# Antibody Fv variants against the bromodomain of human bromodomain testis-specific protein

The target is the bromodomain of human bromodomain testis-specific protein: RLTNQLQYLQKVVLKDLWKHSFSWPFQRPVDAVKLQLPDYYTIIKNPMDLNTIKKRLENKYYAKASECIEDFNTMFSNCYLYNKPGDDIVLMAQALEKLFMQKLSQM

The starting Fv, numbered sequentially along each chain, is: VH: QITLKESGPTLVKPTQTLTLTCTVSGFSLRIRGVHWIRQPPGKALEWLGVILRTGMTKYNAAFMSRLTITKDNSKNQVVLTMNNMDPVDTATYYCARMNPVLIAFDYWGQGTLVTVSS VL: DIQMTQSPSSLSASVGDRVTITCKASQDISSFLAWYQQKPGKAPKLLIYDASSRYTGVPDRFSGSGYGTDFTFTISSLQPEDIATYFCQQSASSPLTFGQGTKLEIK

In silico complex, binder last:
């Protein structure tokens, strides 16, 4: 089930986000126990990260590009919901989202 | 005013563990993270790693087997621990804060020279 | 790792001279490059970010240019207080890496 748009999301968008020096906090699911974030899963109902998106693309989980785009947006929205404006992690997510939107506009 | 200051031993013997403390003022570790960077005498700066406000860490792969960065938000302290020191680890060690919009280090501590010799 | 190579390694110039230092990245880093000034025994000071933007309070005589792999730092009219080592730093990919520096002396 790889469409041309899903191939672009995999080979261009995910690849470029993964290489960004600010992507490392988003490359694995949030480990709420290790980070001592006991309220994380009370607040965040749909955890999402770049490795989960990568595996979903690799396993042809998505039927269409909009499903993958929704997962990227969920990842960014989770960060903004759990954290506060001005937090370093929020500023990093905003930089990645800007790159994401730029790459999407080229699709 | 935003400041960072490194403290700890200035002399360490080979094989010993180095522990350095960065004390910050003028900002909260609950909001912003801190990086560690070192400079061997006469050589380029080397980025060691970072701890974010959340406690997430990233280490330079060249050092990650012997490097740990931790923090205590209530004490405004970030702690670098580096195991199995060697004379080649002699360097000035800096803590610094990155401006994520600029993607550059806008505030640095004064640095502390650590000498590793028998 | 992205290697940053500076040239020259040292240079000597007179007050009022134009000084040019180059930095070459081993891979495309777009504009993710900063320039620092470091005086002996002192911490670095940020001069230029995003390849060409001056940091707050940095005098007009300092400028930067470049994109991709080839970057240039210029002091348009050298002043006595500009004696220092200057180095570049890429922020495109982890680990962050620095040039070896250029030691600038006044004749």
């Amino acid at each position: 089930r790889l469409t041309n748009q899903l191939q672009y999301l995999q080979k261009v968008v995910l690849k470029d986000l993964w290489k960004h020096s600010f992507s490392w906090p988003f490359q694995r699911p949030v480990d709420a126990v290790k980070l001592q974030l006991p309220d994380y899963y009370t607040i965040i109902k749909n955890p999402m990260d770049l490795n989960t998106i990568k595996k979903r693309l690799e396993n042809k989980y998505y039927a269409k590009a909009s499903e993958c785009i929704e997962d990227f947006n969920t990842m960014f929205s989770n960060c903004y919901l759990y954290n506060k404006p001005g937090d370093d992690i929020v500023l990093m997510a905003q930089a990645l989202e800007k790159l994401f939107m730029q790459k999407l506009s080229q699709m | 005013q935003i400041t960072l200051k490194e403290s700890g031993p200035t002399l360490v013997k080979p094989t010993q563990t180095l522990t350095l403390t960065c004390t910050v003022s003028g900002f909260s570790l609950r909001i912003r993270g801190v990086h560690w960077i070192r400079q061997p005498p006469g050589k380029a700066l080397e980025w060691l790693g970072v701890i974010l406000r959340t406690g997430m860490t990233k280490y330079n792969a060249a050092f990650m087997s012997r490097l740990t960065i931790t923090k205590d938000n209530s004490k405004n302290q970030v702690v670098l621990t580096m195991n199995n020191m060697d004379p080649v680890d002699t360097a000035t060690y800096y803590c610094a804060r990155m401006n994520p919009v600029l993607i550059a280090f806008d505030y640095w501590g004064q640095g502390t020279l650590v000498t590793v010799s028998s | 790792d992205i290697q940053m190579t500076q040239s020259p390694s040292s240079l000597s110039a007179s007050v009022g001279d134009r000084v040019t230092i180059t930095c070459k990245a081993s891979q495309d880093i777009s504009s993710f490059l900063a320039w620092y000034q470091q005086k002996p025994g002192k911490a670095p000071k940020l001069l230029i970010y995003d390849a060409s933007s001056r940091y707050t309070g940095v005098p007009d005589r300092f400028s930067g240019s470049g994109y991709g792999t080839d970057f240039t730092f210029t002091i348009s009219s050298l002043q006595p207080e500009d004696i220092a080592t200057y180095f570049c730093q890429q922020s495109a990919s982890s680990p962050l890496t620095f040039g070896q520096g250029t030691k600038l002396e006044i004749k």

All structures and effects on binding described here are computational predictions, not measurements.

## CDR-H2 and the surrounding loops

As a result of VH Arg53→Tyr, predicted affinity decreases from that of the starting Fv, which remains the baseline. The arginine, in CDR-H2, forms a salt bridge with target Asp87 and a hydrogen bond with target Asn83, while its backbone bonds to target Asp88. The variant cannot be placed reliably on the target, plausibly because tyrosine lacks the charged guanidinium group that suits this acidic patch.

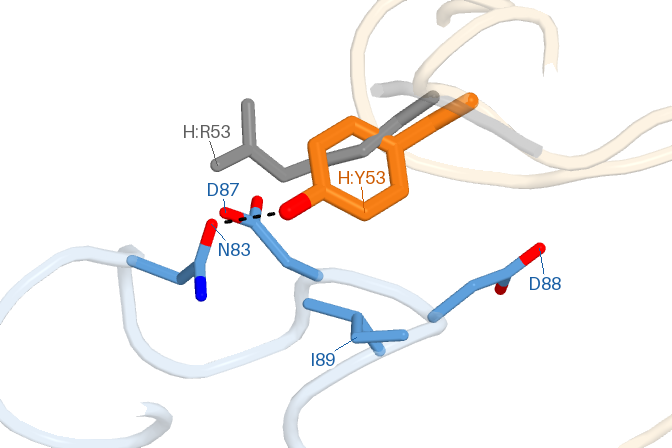
VH Arg53→Tyr is shown with target Asn83, Asp87, Asp88 and Ile89, the old side chain in gray, the new in orange and the target residues in blue. Dashes in these pictures mark polar contacts in a single prediction; only those that persist from model to model count as bonds in the text.

The VH Leu52→Arg variant looks like a worse binder than the baseline in the prediction. The leucine rests against target Trp24, Pro25, Asp88 and Met92, a mostly nonpolar site where a charge is probably costly to bury. No dependable binding geometry emerges with arginine.

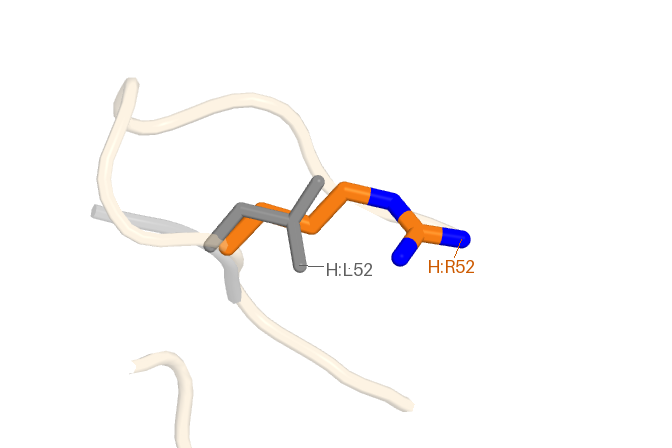
VH Leu52→Arg is shown with the old binder laid onto the new pose and no target residues drawn.

The VH Met98→Tyr replacement in CDR-H3 seems to hurt predicted binding. Methionine lies against target Phe22, and a rigid ring may fit there less easily, although the variant's placement is too uncertain to confirm this.

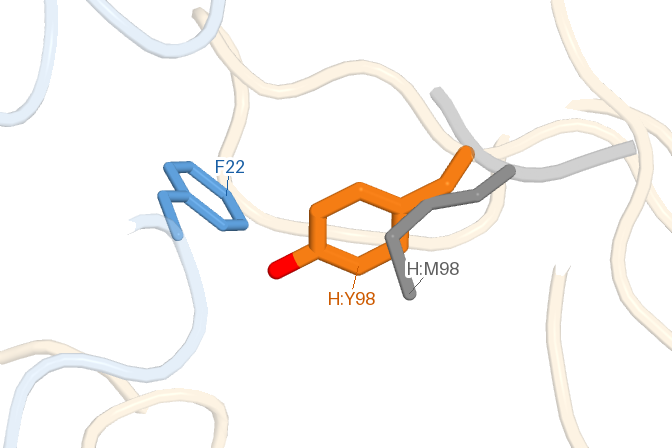
VH Met98→Tyr is shown beside target Phe22.

With VH Arg30→Tyr and VH Lys58→Tyr together, the modelled interaction loses strength against the baseline. VH Arg30, in CDR-H1, only grazes target Asp87, whereas VH Lys58, in CDR-H2, leans on target Trp24. The new complex is poorly defined, and the loss cannot be assigned to either replacement.

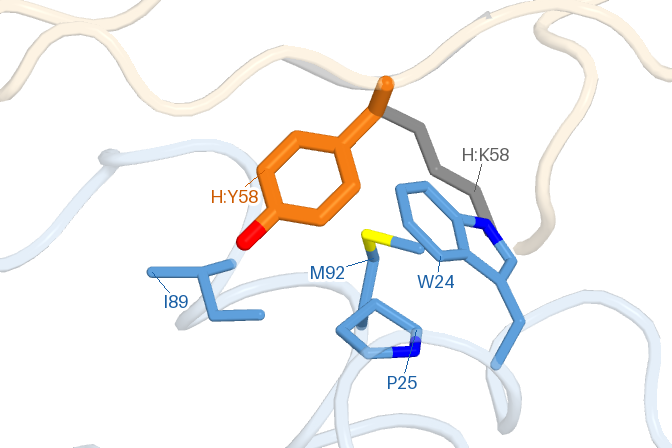
VH Lys58→Tyr is shown with target Trp24, Pro25, Ile89 and Met92, the old binder laid onto the new pose.

As a result of VH Arg53→Lys, computed affinity decreases, and the Fv's position on the target becomes uncertain. Positive charge alone therefore appears insufficient. Arginine's longer reach and broader head probably let it engage target Asn83 and Asp87 at once.

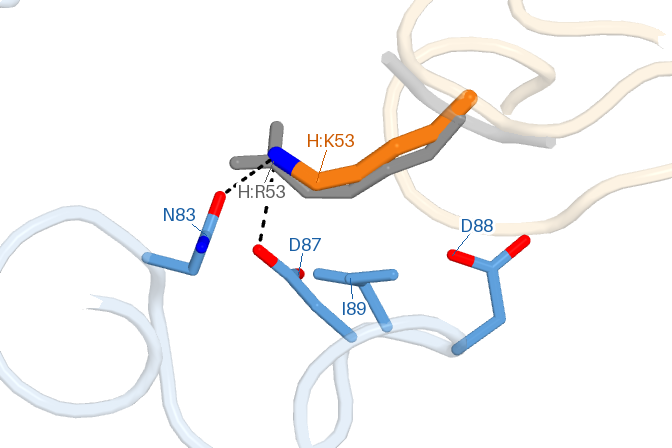
VH Arg53→Lys is shown with target Asn83, Asp87, Asp88 and Ile89.

The variant combining VH Thr54→Asn and VL Ala92→Tyr is predicted to bind neither better nor worse than the baseline, and is not kept. VH Thr54 skims target Leu35, Asn83 and Ile89, while asparagine retains only the light contact with Leu35. In CDR-L3, the tyrosine preserves a backbone hydrogen bond with target Ser21 and reaches target Lys19. Elsewhere, VL Phe32 meets target His20, but VH Arg32 loses contact with target Asp88, so gains and losses may cancel.

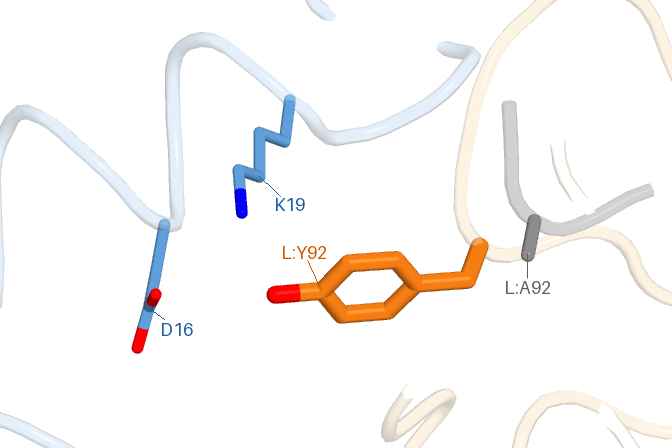
VL Ala92→Tyr is shown with target Asp16 and Lys19.

## The CDR-H1 contact

The VH Ile31→Asn replacement seems to help predicted binding greatly, and this variant becomes the baseline. Isoleucine contributes only a hydrogen bond between its backbone and that of target Asp88. Asparagine keeps this and adds a hydrogen bond to target Asp87. The gain likely comes from offering the carboxylate a small polar partner in place of a hydrocarbon.

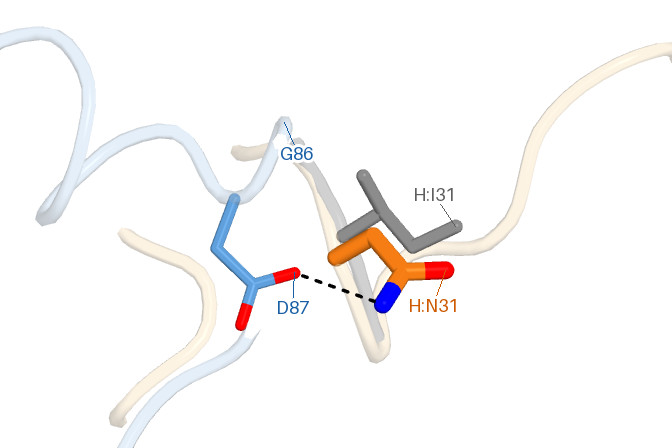
VH Ile31→Asn is shown with target Gly86 and Asp87.

The modelled interaction of the VH Asn31→Lys variant loses strength against this baseline, so asparagine stays. Lysine retains the backbone bond with target Asp88, forms a salt bridge with target Asp87 and donates a hydrogen bond to the backbone of target Pro85. These contacts do not explain the loss, though ordering and desolvating a long charged side chain may carry a cost.

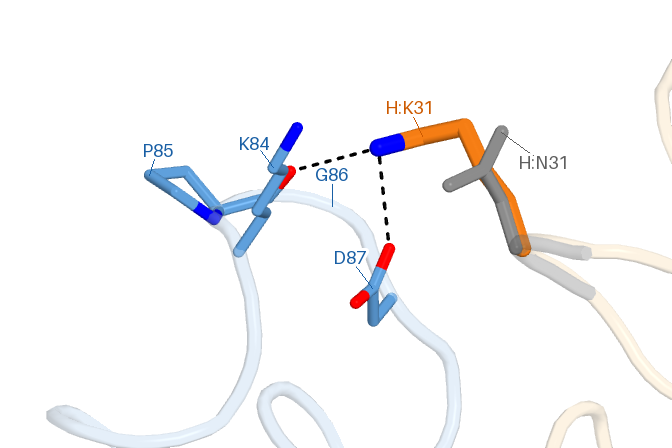
VH Asn31→Lys is shown with target Lys84, Pro85, Gly86 and Asp87.

## CDR-H3, CDR-L3 and CDR-H2

As a result of VH Pro100→Ile and VL Leu96→Ile, predicted affinity decreases. The CDR-H3 proline sits against target Phe22 and Leu91, and isoleucine extends that contact to target Asp88 and Met92. VH Arg53 also settles against target Asn83. In CDR-L3, however, VL position 96 loses its faint contact with target Ser21, and VL Ala92 loses its backbone hydrogen bond to the same residue. That bond may outweigh the added packing, but this step does not separate the replacements.

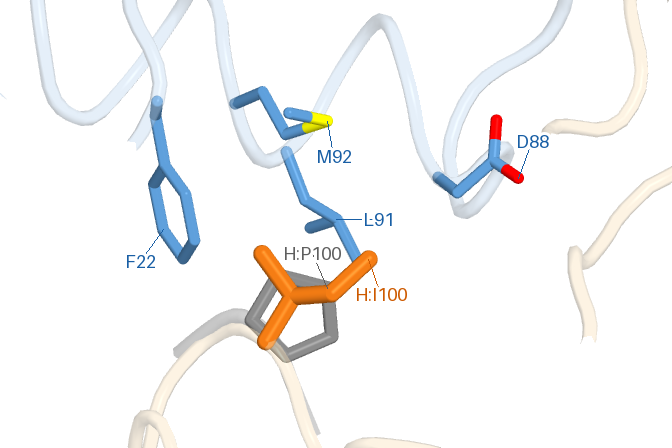
VH Pro100→Ile is shown with target Phe22, Asp88, Leu91 and Met92.

The VH Arg53→Tyr variant, now built on the baseline carrying VH Asn31, looks like a far worse binder in the prediction. Again no trustworthy complex results. The added CDR-H1 hydrogen bond apparently cannot stand in for arginine's bonds to target Asn83 and Asp87.

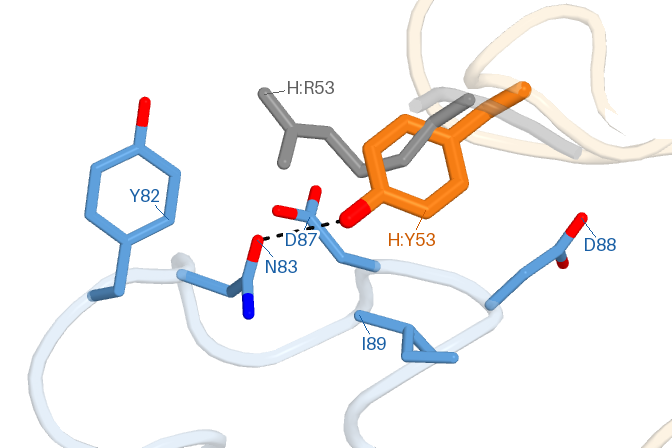
VH Arg53→Tyr is shown with target Tyr82, Asn83, Asp87, Asp88 and Ile89.

The VL Leu96→His replacement seems to do nothing to predicted binding and is not carried forward. Histidine, like leucine, merely brushes target Ser21, which suggests that neither contributes much directly.

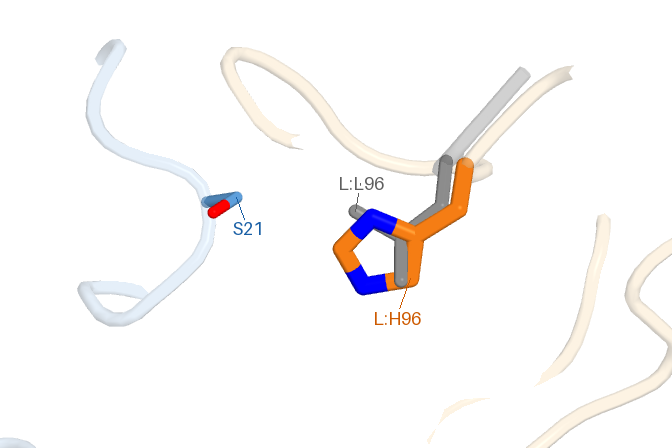
VL Leu96→His is shown beside target Ser21.

With VH Leu52→Lys and VH Pro100→Leu, the computed interaction loses a great deal of strength against the baseline. Between them, the original residues cover target Phe22, Trp24, Pro25, Leu91 and Met92, and the variant has no reliable placement. A charge at VH position 52 is a plausible cause, given the earlier result with arginine, but the loss of proline may also contribute.

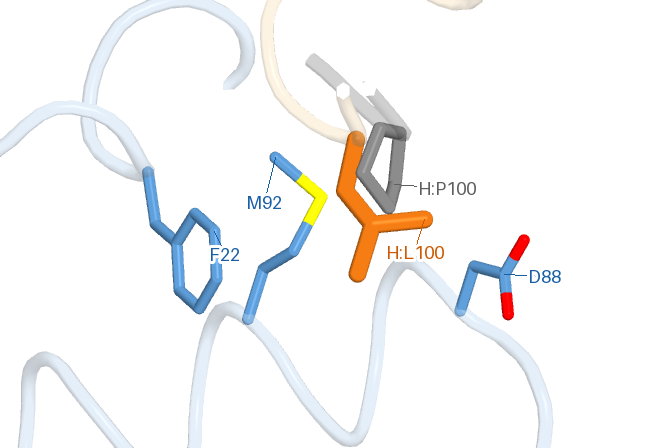
VH Pro100→Leu is shown with target Phe22, Asp88 and Met92, the old binder laid onto the new pose.

## CDR-H1 and the CDR3 loops

As a result of VH Asn31→Ser, predicted affinity increases slightly, and serine enters the baseline. It makes the same hydrogen bonds as asparagine, to target Asp87 and the backbone of target Asp88, so the contacts do not account for the difference. Its shorter side chain may be a little easier to accommodate.

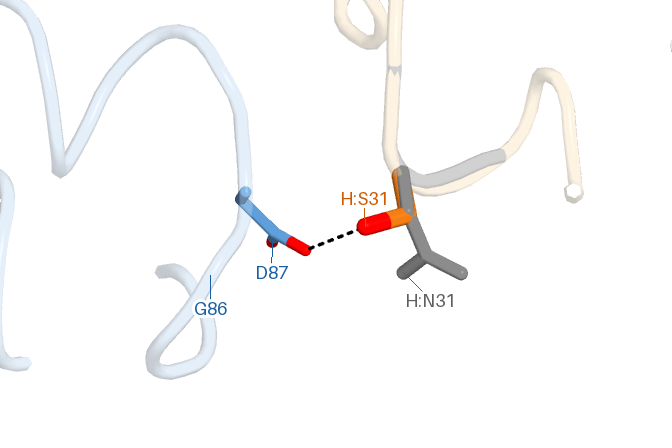
VH Asn31→Ser is shown with target Gly86 and Asp87.

The variant combining VH Ile103→Met and VL Ser94→Leu looks like a better binder than the baseline in the prediction, and both replacements are kept. In CDR-H3, methionine maintains isoleucine's contact with target Phe22 and also reaches target His20. In CDR-L3, where serine hardly meets target Ser21, leucine lies against both Ser21 and target Trp24. VH Pro100 gains contact with target Met92, while VH Met98 loses contact with target Phe22. Broader nonpolar coverage probably explains the gain, though neither replacement is tested alone.

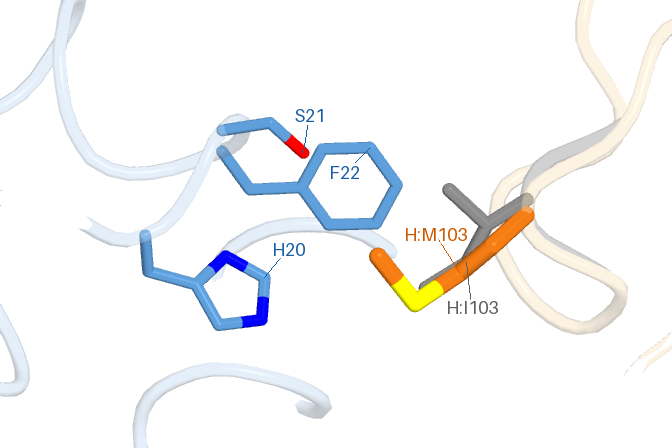
VH Ile103→Met is shown with target His20, Ser21 and Phe22.

## The interface as a whole

The best design carries VH Ile31→Ser, VH Ile103→Met and VL Ser94→Leu, and is predicted to bind far better than the starting Fv, with a confidently modelled interface. Its sequence is: VH: QITLKESGPTLVKPTQTLTLTCTVSGFSLRSRGVHWIRQPPGKALEWLGVILRTGMTKYNAAFMSRLTITKDNSKNQVVLTMNNMDPVDTATYYCARMNPVLMAFDYWGQGTLVTVSS VL: DIQMTQSPSSLSASVGDRVTITCKASQDISSFLAWYQQKPGKAPKLLIYDASSRYTGVPDRFSGSGYGTDFTFTISSLQPEDIATYFCQQSASLPLTFGQGTKLEIK

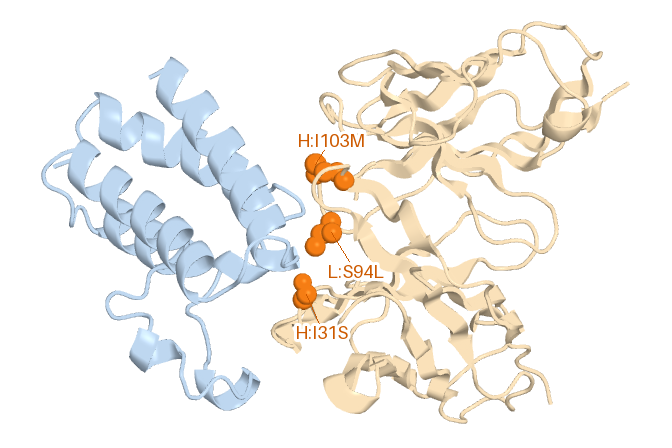
The whole final complex is shown with the target in pale blue, the binder in pale orange and the side chains that differ from the start as orange spheres.

Around target Asn83, Asp87 and Asp88, the predictions favor arginine at VH position 53 and a short, neutral hydrogen-bond donor at VH position 31, with serine slightly ahead of asparagine. Across the nonpolar surface of target Phe22, Trp24, Pro25, Leu91 and Met92, they favor hydrophobic side chains: VH Leu52, and VH Met103 together with VL Leu94. They also lean toward retaining VH Lys58, VH Pro100 and the CDR-L3 backbone bonding to target Ser21, although that evidence comes only from paired replacements.

The choices predicted to be poorer are tyrosine or lysine at VH position 53, isoleucine or lysine at VH position 31, a positive charge at VH position 52 and tyrosine at VH position 98. Overall, the predictions favor polar groups of the appropriate length and shape at the target's acidic patch, and aliphatic side chains over the nonpolar surface beside it.